Substitutions in a minibinder against a Panacea domain-containing protein

The target was a Panacea domain-containing protein from an unclassified Fibrobacter.

Target sequence: MLFNVEKLMGIIACIMKRMDVKSINYMKVIKLMYLSDRLHIDKYDSSISNDEYYSMPHGPVLSRLYNLIMNESCDKFQKEWDKFFLRDGYDIAIRDTSVNEKILELSRAEENTIDEIVDKYGNMDKWDLVNNVAHKLPEWEDPQGSSIPLPLRKIMEALGKDKNEIDAVLAERAVYEKEFA

Starting minibinder sequence: MTAIERTKYEISNQYAFAEAAAKELIALIEDLKRKGRLTPEVLKRYLDAGASQHARTMGRIAALKKKLRRLQ

A model of the two together, with the target as the first chain:
Amino acid sequence: MLFNVEKLMGIIACIMKRMDVKSINYMKVIKLMYLSDRLHIDKYDSSISNDEYYSMPHGPVLSRLYNLIMNESCDKFQKEWDKFFLRDGYDIAIRDTSVNEKILELSRAEENTIDEIVDKYGNMDKWDLVNNVAHKLPEWEDPQGSSIPLPLRKIMEALGKDKNEIDAVLAERAVYEKEFA
Amino acid sequence: MTAIERTKYEISNQYAFAEAAAKELIALIEDLKRKGRLTPEVLKRYLDAGASQHARTMGRIAALKKKLRRLQ
């Protein structure tokens, strides 16, 4: 219900373990994470990461994840991230394999959602994901070289959710965010 | 997977989500209590939001169980 950097790292560890890799292109992992969150929203009316989304030129991104990868987060989340991951050019790599313990932060439903996404998209190269998947998503808006916020409402509308259900989900989320914002 | 097997799998995942969501809600309420922020009004808002989410999950399960009965 709230952003949790431990859970975020658990999702990435889950993806990388499923793909049997210790390093992955950061554009590719961001797209797999977005698609995992999107599918979880479709099934359960909530994301896995509870990140915030933006439309960028190469498709939707997870804002807090992007900042962590770029070493541009100004808080304790960056310090925690740096214990387990590092950037190597255009890749992120596992610094400490104990990050795999964070997969336990995921429910079975969340792991199964991630598994479905990796099974479907994990073998696509990063440009194939961008051009043939991310740019085809109804909620993605071409930001013309910048970024545009991608609110949860737009994602749920693109998934075909009923307006009253969307309003209920957003109201519930606002309750949880109010006390911890 | 057969349609029956897929539907049973989906039902199982909805129950797993319901369990995880309940655990997360309890953890949030306990954290508010530890911080001295848990009033009767705040507790009610959290419980009402959780009840709404749970009702939607149970509705999805009910629909899947109807689908499963038609497949059998």

All structures and changes in binding described here were computed, not measured.

The first variant combined p.Leu28Gly in binder helix 1 with p.Arg69Lys in helix 2, where neither original residue steadily touched the target. With these applied, predicted binding went up, and the variant became the running best. Gly28 only grazed target Phe180, and Lys69 had no steady partner. Elsewhere, binder Gln53 gained a backbone hydrogen bond to target Glu172, and binder Arg6 formed a salt bridge with target Glu116 while approaching the like-charged Lys43. The benefit may therefore have been indirect.

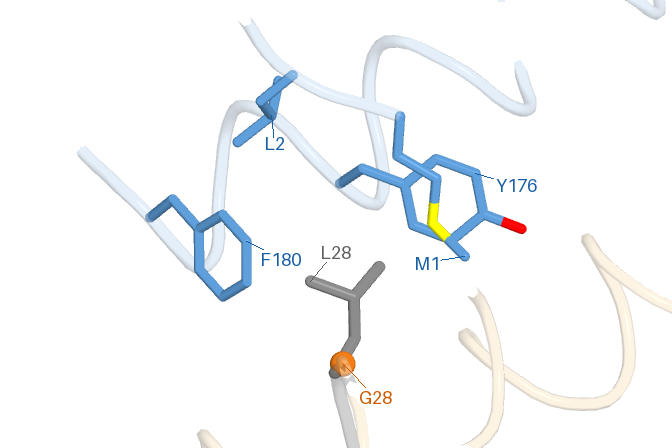
Substitution p.Leu28Gly, with the old side chain gray, the new orange, and target Met1, Leu2, Tyr176 and Phe180 blue. The close-ups each come from a single predicted structure, whose polar contacts are dashed; the text goes by what most predictions agree on, which may be fewer bonds.

Substitutions p.Asn13Met and p.Arg45Tyr replaced a helix 1 asparagine hydrogen-bonded to target Asn112 and a helix 2 arginine paired with target Glu179, near Lys178. The complex was predicted to form less readily. The binder sat differently and neither new residue kept a steady contact, possibly because the lost polar interactions had helped position it.

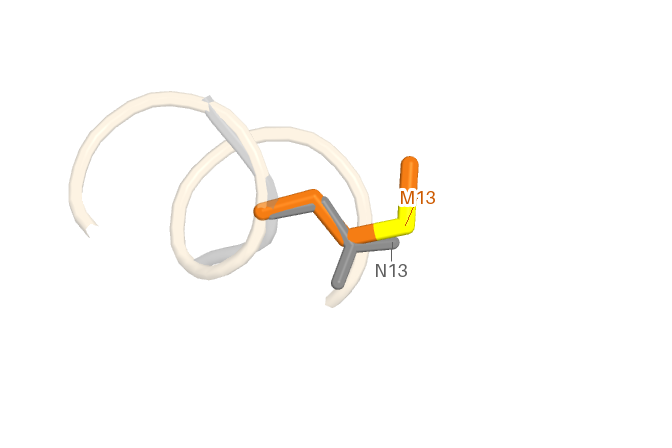
Substitution p.Asn13Met, with the old binder laid onto the new pose.

In helix 2, p.Val42Ala and p.Arg56Val altered a valine resting on target Glu179 and an arginine forming salt bridges with target Asp45 and Glu172. The computed verdict was strongly detrimental. The pose changed, leaving both new residues disengaged. Losing a positive charge between two acidic groups was a plausible cause, though the substitutions were not separated.

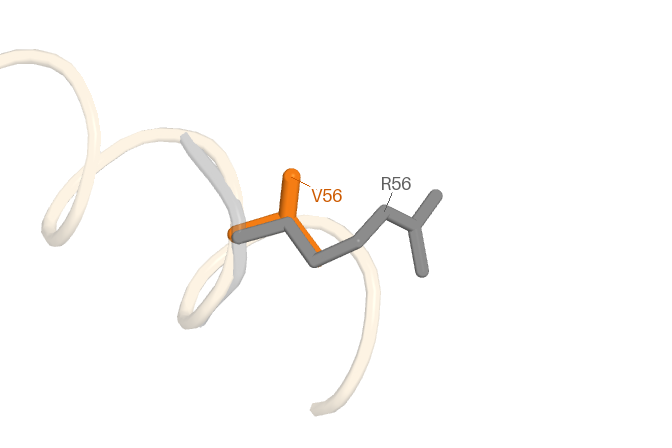
Substitution p.Arg56Val, with the old binder laid onto the new pose.

Substitutions p.Gln14Ile (helix 1) and p.Arg60Leu (helix 2) changed residues that each hydrogen-bonded to the target's Lys43 backbone and lay against its Tyr44. Binder Arg60 also paired with target Asp45. The prediction classed this variant as sharply affinity-reducing. The binder shifted and neither replacement held a contact, consistent with hydrocarbon side chains being unable to supply those polar bonds.

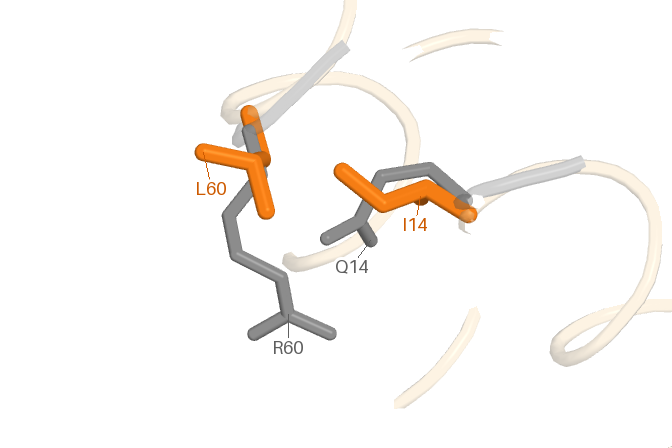
Substitutions p.Arg60Leu and p.Gln14Ile, with the old binder laid onto the new pose.

Two tyrosines were exchanged in p.Tyr15His and p.Tyr46Val. The first, in helix 1, had no steady partner, while the second, in helix 2, lay against target Val175, Tyr176 and Glu179. As modelled, this binder outperformed the running best and replaced it. His15 remained unengaged, and Val46 packed against target Glu179 and Phe180. Binder Leu25 also reached target Phe180, binder Arg37 hydrogen-bonded to the target's Ala181 backbone, and binder Gly50 gained a backbone hydrogen bond to target Tyr176. A smaller residue at position 46 may have let the target's C-terminal end settle closer, although neither substitution was tested alone.

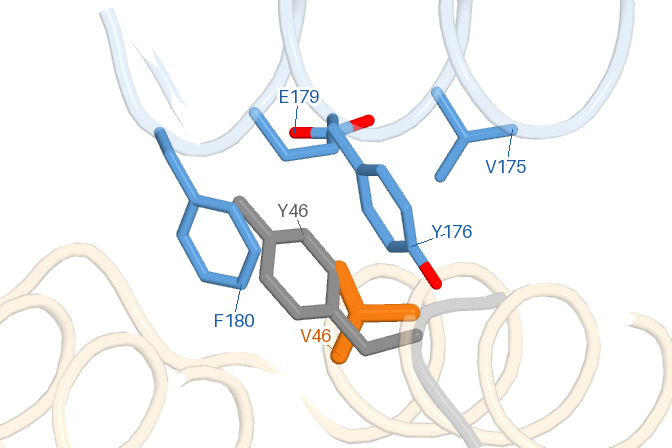
Substitution p.Tyr46Val with target Val175, Tyr176, Glu179 and Phe180.

Substitutions p.Phe17Met and p.Arg37Tyr replaced a helix 1 ring nestled against target His40 and Tyr44 and a loop arginine hydrogen-bonded to the target backbone at Glu179 and Ala181. Predicted binding fell far below that of the running best. No reliable arrangement emerged, so lost aromatic packing and lost hydrogen bonds both remained possible explanations.

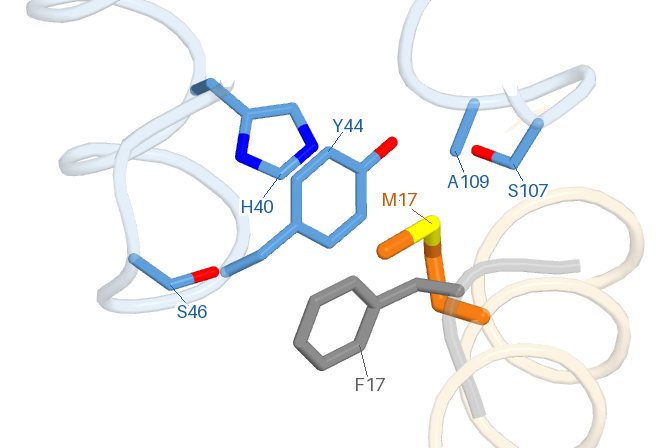
Substitution p.Phe17Met laid onto the earlier pose, near target His40 and Tyr44.

Substitutions p.Asn13Thr and p.Val46Ala shortened the binder residues that respectively bonded to target Asn112 and touched target Glu179 and Phe180. With both applied, predicted binding stayed flat, and neither was kept. Thr13 hydrogen-bonded to target Tyr44 instead, and Ala46 retained target Phe180, which binder Ile29 now touched too. The gains may have offset the losses, which included the bond from binder Gly50 and a salt bridge between binder Glu24 and target Lys7.

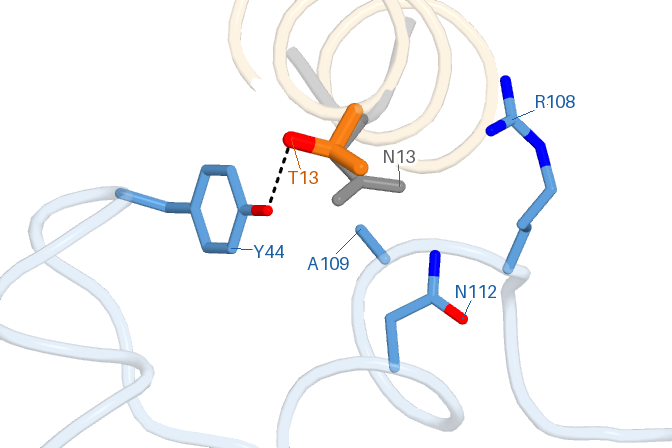
Substitution p.Asn13Thr with target Tyr44, Arg108, Ala109 and Asn112.

Substitutions p.Arg45Tyr and p.Arg60Ser removed the arginines paired with target Glu179 and Asp45, respectively. The complex was expected to form far less readily. The binder could not be placed with confidence, perhaps because helix 2 had lost salt bridges at two widely spaced points.

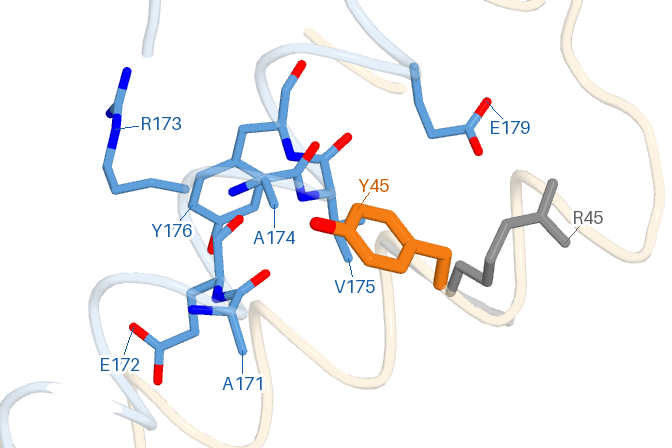
Substitution p.Arg45Tyr laid onto the earlier pose, near target Val175, Tyr176 and Glu179.

Substitutions p.Arg56Glu and p.Arg60Met changed both arginines facing target Asp45, the first of which also contacted target Glu172 and Glu165. The predicted effect was severely detrimental. No dependable pose was found. Replacing two positive charges with a negative and a neutral side chain probably turned attraction to this acidic patch into repulsion.

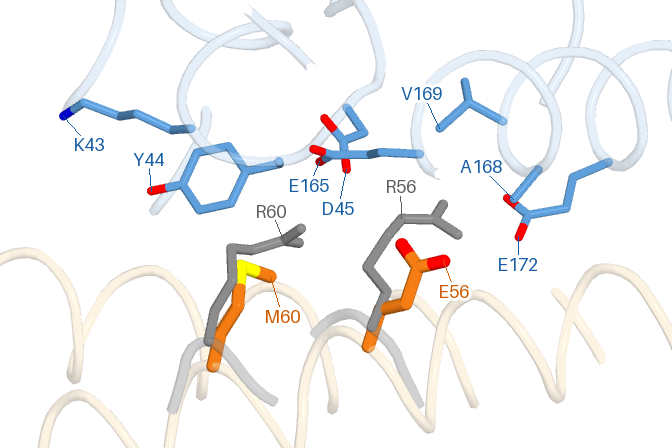
Substitutions p.Arg60Met and p.Arg56Glu laid onto the earlier pose, near target Tyr44, Asp45, Glu165 and Glu172.

Substitutions p.Arg6Trp (helix 1) and p.Lys65Glu (helix 2) involved residues without lasting target contacts in the running best. The variant was computed to be affinity-neutral and was set aside. Trp6 leaned on target Glu116, to which binder Tyr9 gained a hydrogen bond, while Glu65 stayed free. The added contacts brought no evident benefit.

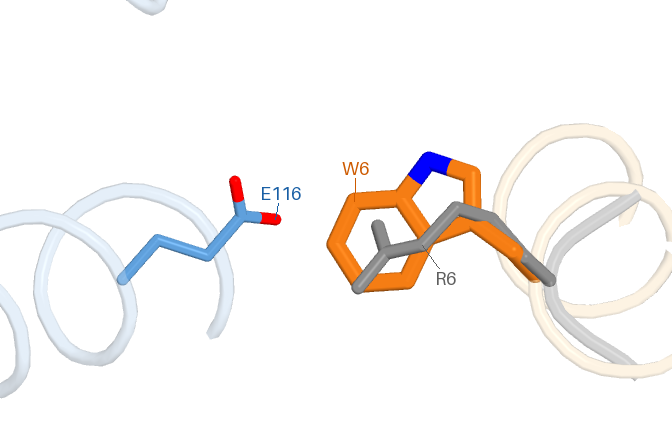
Substitution p.Arg6Trp with target Glu116.

In helix 2, p.Ser52Asn and p.Gln53His replaced residues hydrogen-bonded to target Glu172, with the glutamine also bonded to target Tyr176. In the prediction, the binder performed like the running best, which was retained. Asn52 still rested on target Glu172, while His53 bonded to the target's Tyr44 backbone and touched its Asp45. These new partners possibly compensated for contacts lost here and elsewhere.

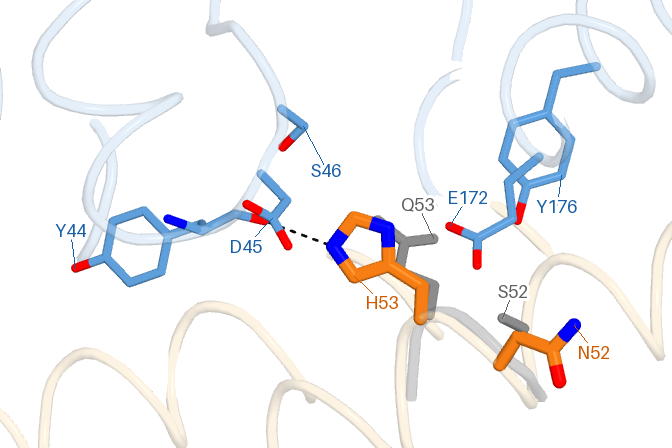
Substitutions p.Gln53His and p.Ser52Asn with target Tyr44, Asp45, Glu172 and Tyr176.

In helix 1, p.Tyr9Ile and p.Glu24Arg changed a tyrosine lying on target Asn112 and a glutamate that touched target Met1 and paired with target Lys7. The calculation placed the variant level with the running best, and it was not adopted. Ile9 lost its contact. Arg24 sat near the positive charge of target Lys7 but bonded to the target's Glu105 backbone and formed a salt bridge with its Glu110, apparently an even exchange.

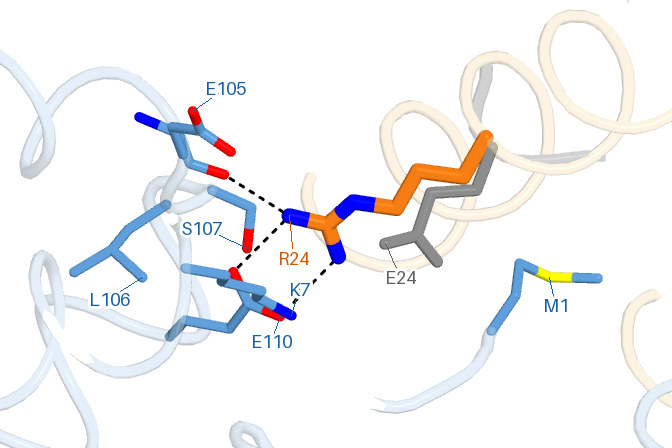
Substitution p.Glu24Arg with target Met1, Lys7, Glu105 and Glu110.

Substitutions p.Tyr9Phe and p.Ala16Asn altered helix 1 residues packed against target Asn112 and Arg108, respectively. Once they were applied, modelled binding held steady, and the running best stood. Both packing contacts survived, and Asn16 added hydrogen bonds to the target backbone at Arg108 and Ala109. Binder Asn13 also reached target Ala109, but binder Glu24 lost its salt bridge, which may have cancelled the gains.

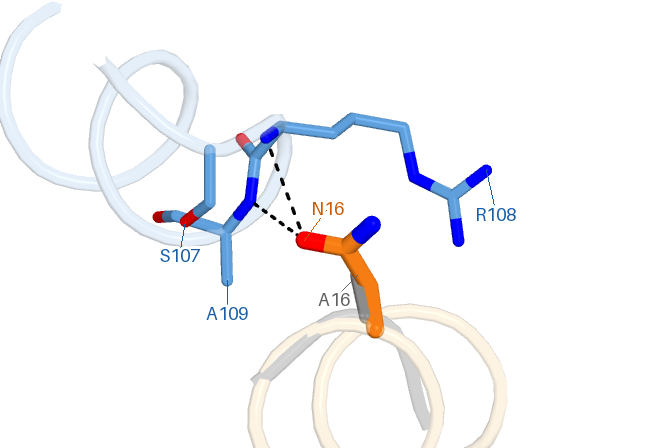
Substitution p.Ala16Asn with target Ser107, Arg108 and Ala109.

Substitutions p.Ser12Ile and p.Arg37Lys replaced a helix 1 serine hydrogen-bonded to target Arg108 and the loop arginine bonded to target Glu179 and Ala181. The complex was predicted to form about as readily, and the pair was not carried forward. Ile12 packed against target Arg108, while Lys37 only brushed the arginine's former partners, suggesting that these hydrogen bonds were dispensable.

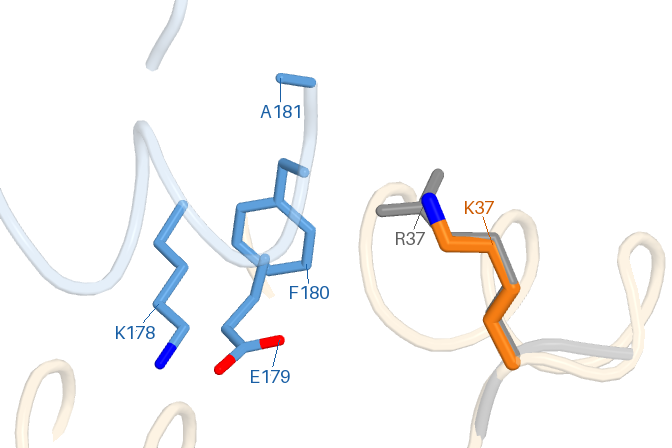
Substitution p.Arg37Lys with target Lys178, Glu179, Phe180 and Ala181.

Substitutions p.Arg56Val and p.Arg60Ile put branched hydrophobic residues in place of the arginines that between them engaged target Lys43, Tyr44, Asp45, Glu165 and Glu172. The computed verdict was heavily detrimental. No convincing complex was obtained, suggesting that losing these arginines was damaging even without adding a negative charge.

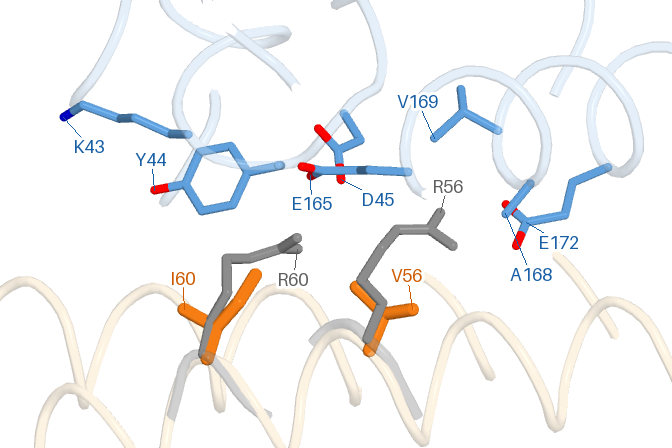
Substitutions p.Arg56Val and p.Arg60Ile laid onto the earlier pose, near target Lys43, Tyr44, Asp45 and Glu172.

Substitutions p.Val42Asn and p.Arg60Val changed the valine against target Glu179 and the arginine spanning target Lys43, Tyr44 and Asp45. The variant was predicted to be strongly affinity-reducing. Its placement was uncertain. The result matched the other variants lacking binder Arg60, though a contribution from Asn42 could not be excluded.

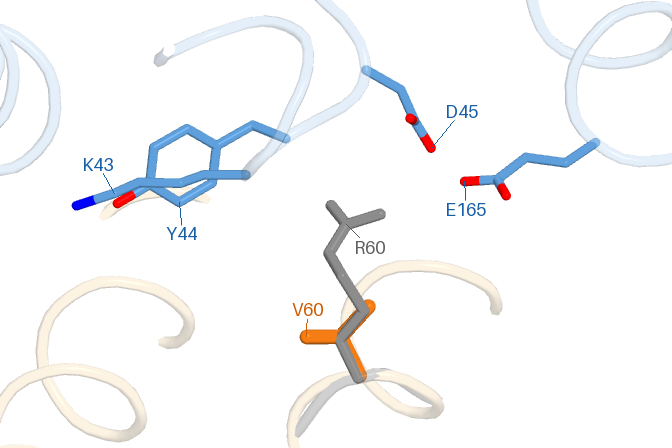
Substitution p.Arg60Val laid onto the earlier pose, near target Lys43, Tyr44, Asp45 and Glu165.

Substitutions p.Arg45His and p.Arg56Asn shortened the arginine paired with target Glu179 and the one paired with target Asp45 and Glu172. As modelled, the binder greatly underperformed the running best. His45 hydrogen-bonded to target Glu179, but Asn56 scarcely reached target Glu172, and binder Ser12 and Ala16 lost hold of target Arg108. Polarity apparently could not replace arginine's charge and reach.

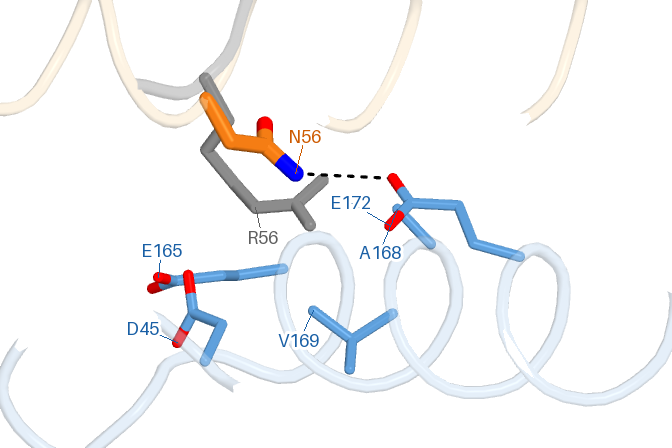
Substitution p.Arg56Asn with target Asp45, Glu165 and Glu172.

The overall best design carried p.Tyr15His, p.Leu28Gly, p.Tyr46Val and p.Arg69Lys. It was predicted to bind far better than the starting design, through a confidently modelled interface.

Final sequence: MTAIERTKYEISNQHAFAEAAAKELIAGIEDLKRKGRLTPEVLKRVLDAGASQHARTMGRIAALKKKLKRLQ

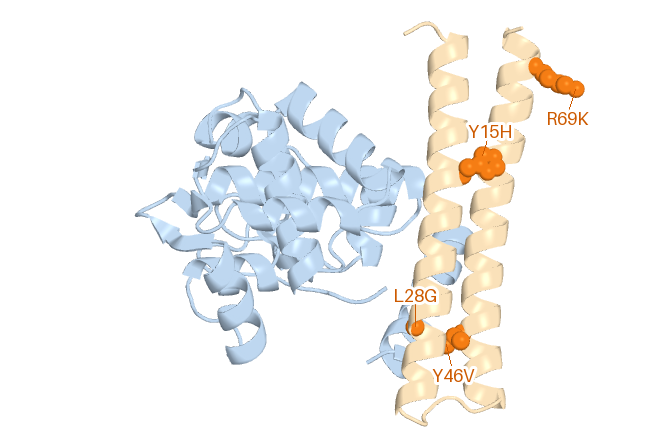
The final complex, with the target pale blue, the binder pale orange and side chains that differ from the start as orange spheres.

The predictions favored long, positively charged side chains at binder positions 56 and 60, with Arg56 bridging target Asp45 and Glu172 and Arg60 engaging target Lys43, Tyr44 and Asp45. Every variant lacking either fared far worse, although each carried two substitutions. They also favored a compact hydrophobic residue at binder position 46, joining binder Leu25 and Leu32 around target Phe180. In the binder, polar Gln14, aromatic Phe17, hydrophobic Val42 and cationic Arg45 appeared worth keeping, though none was tested alone. Binder positions 6, 9, 12, 16, 24, 52 and 53 tolerated the changes tried without predicted gain. The clearest thing to avoid was a hydrophobic, short polar or acidic replacement for either arginine facing target Asp45.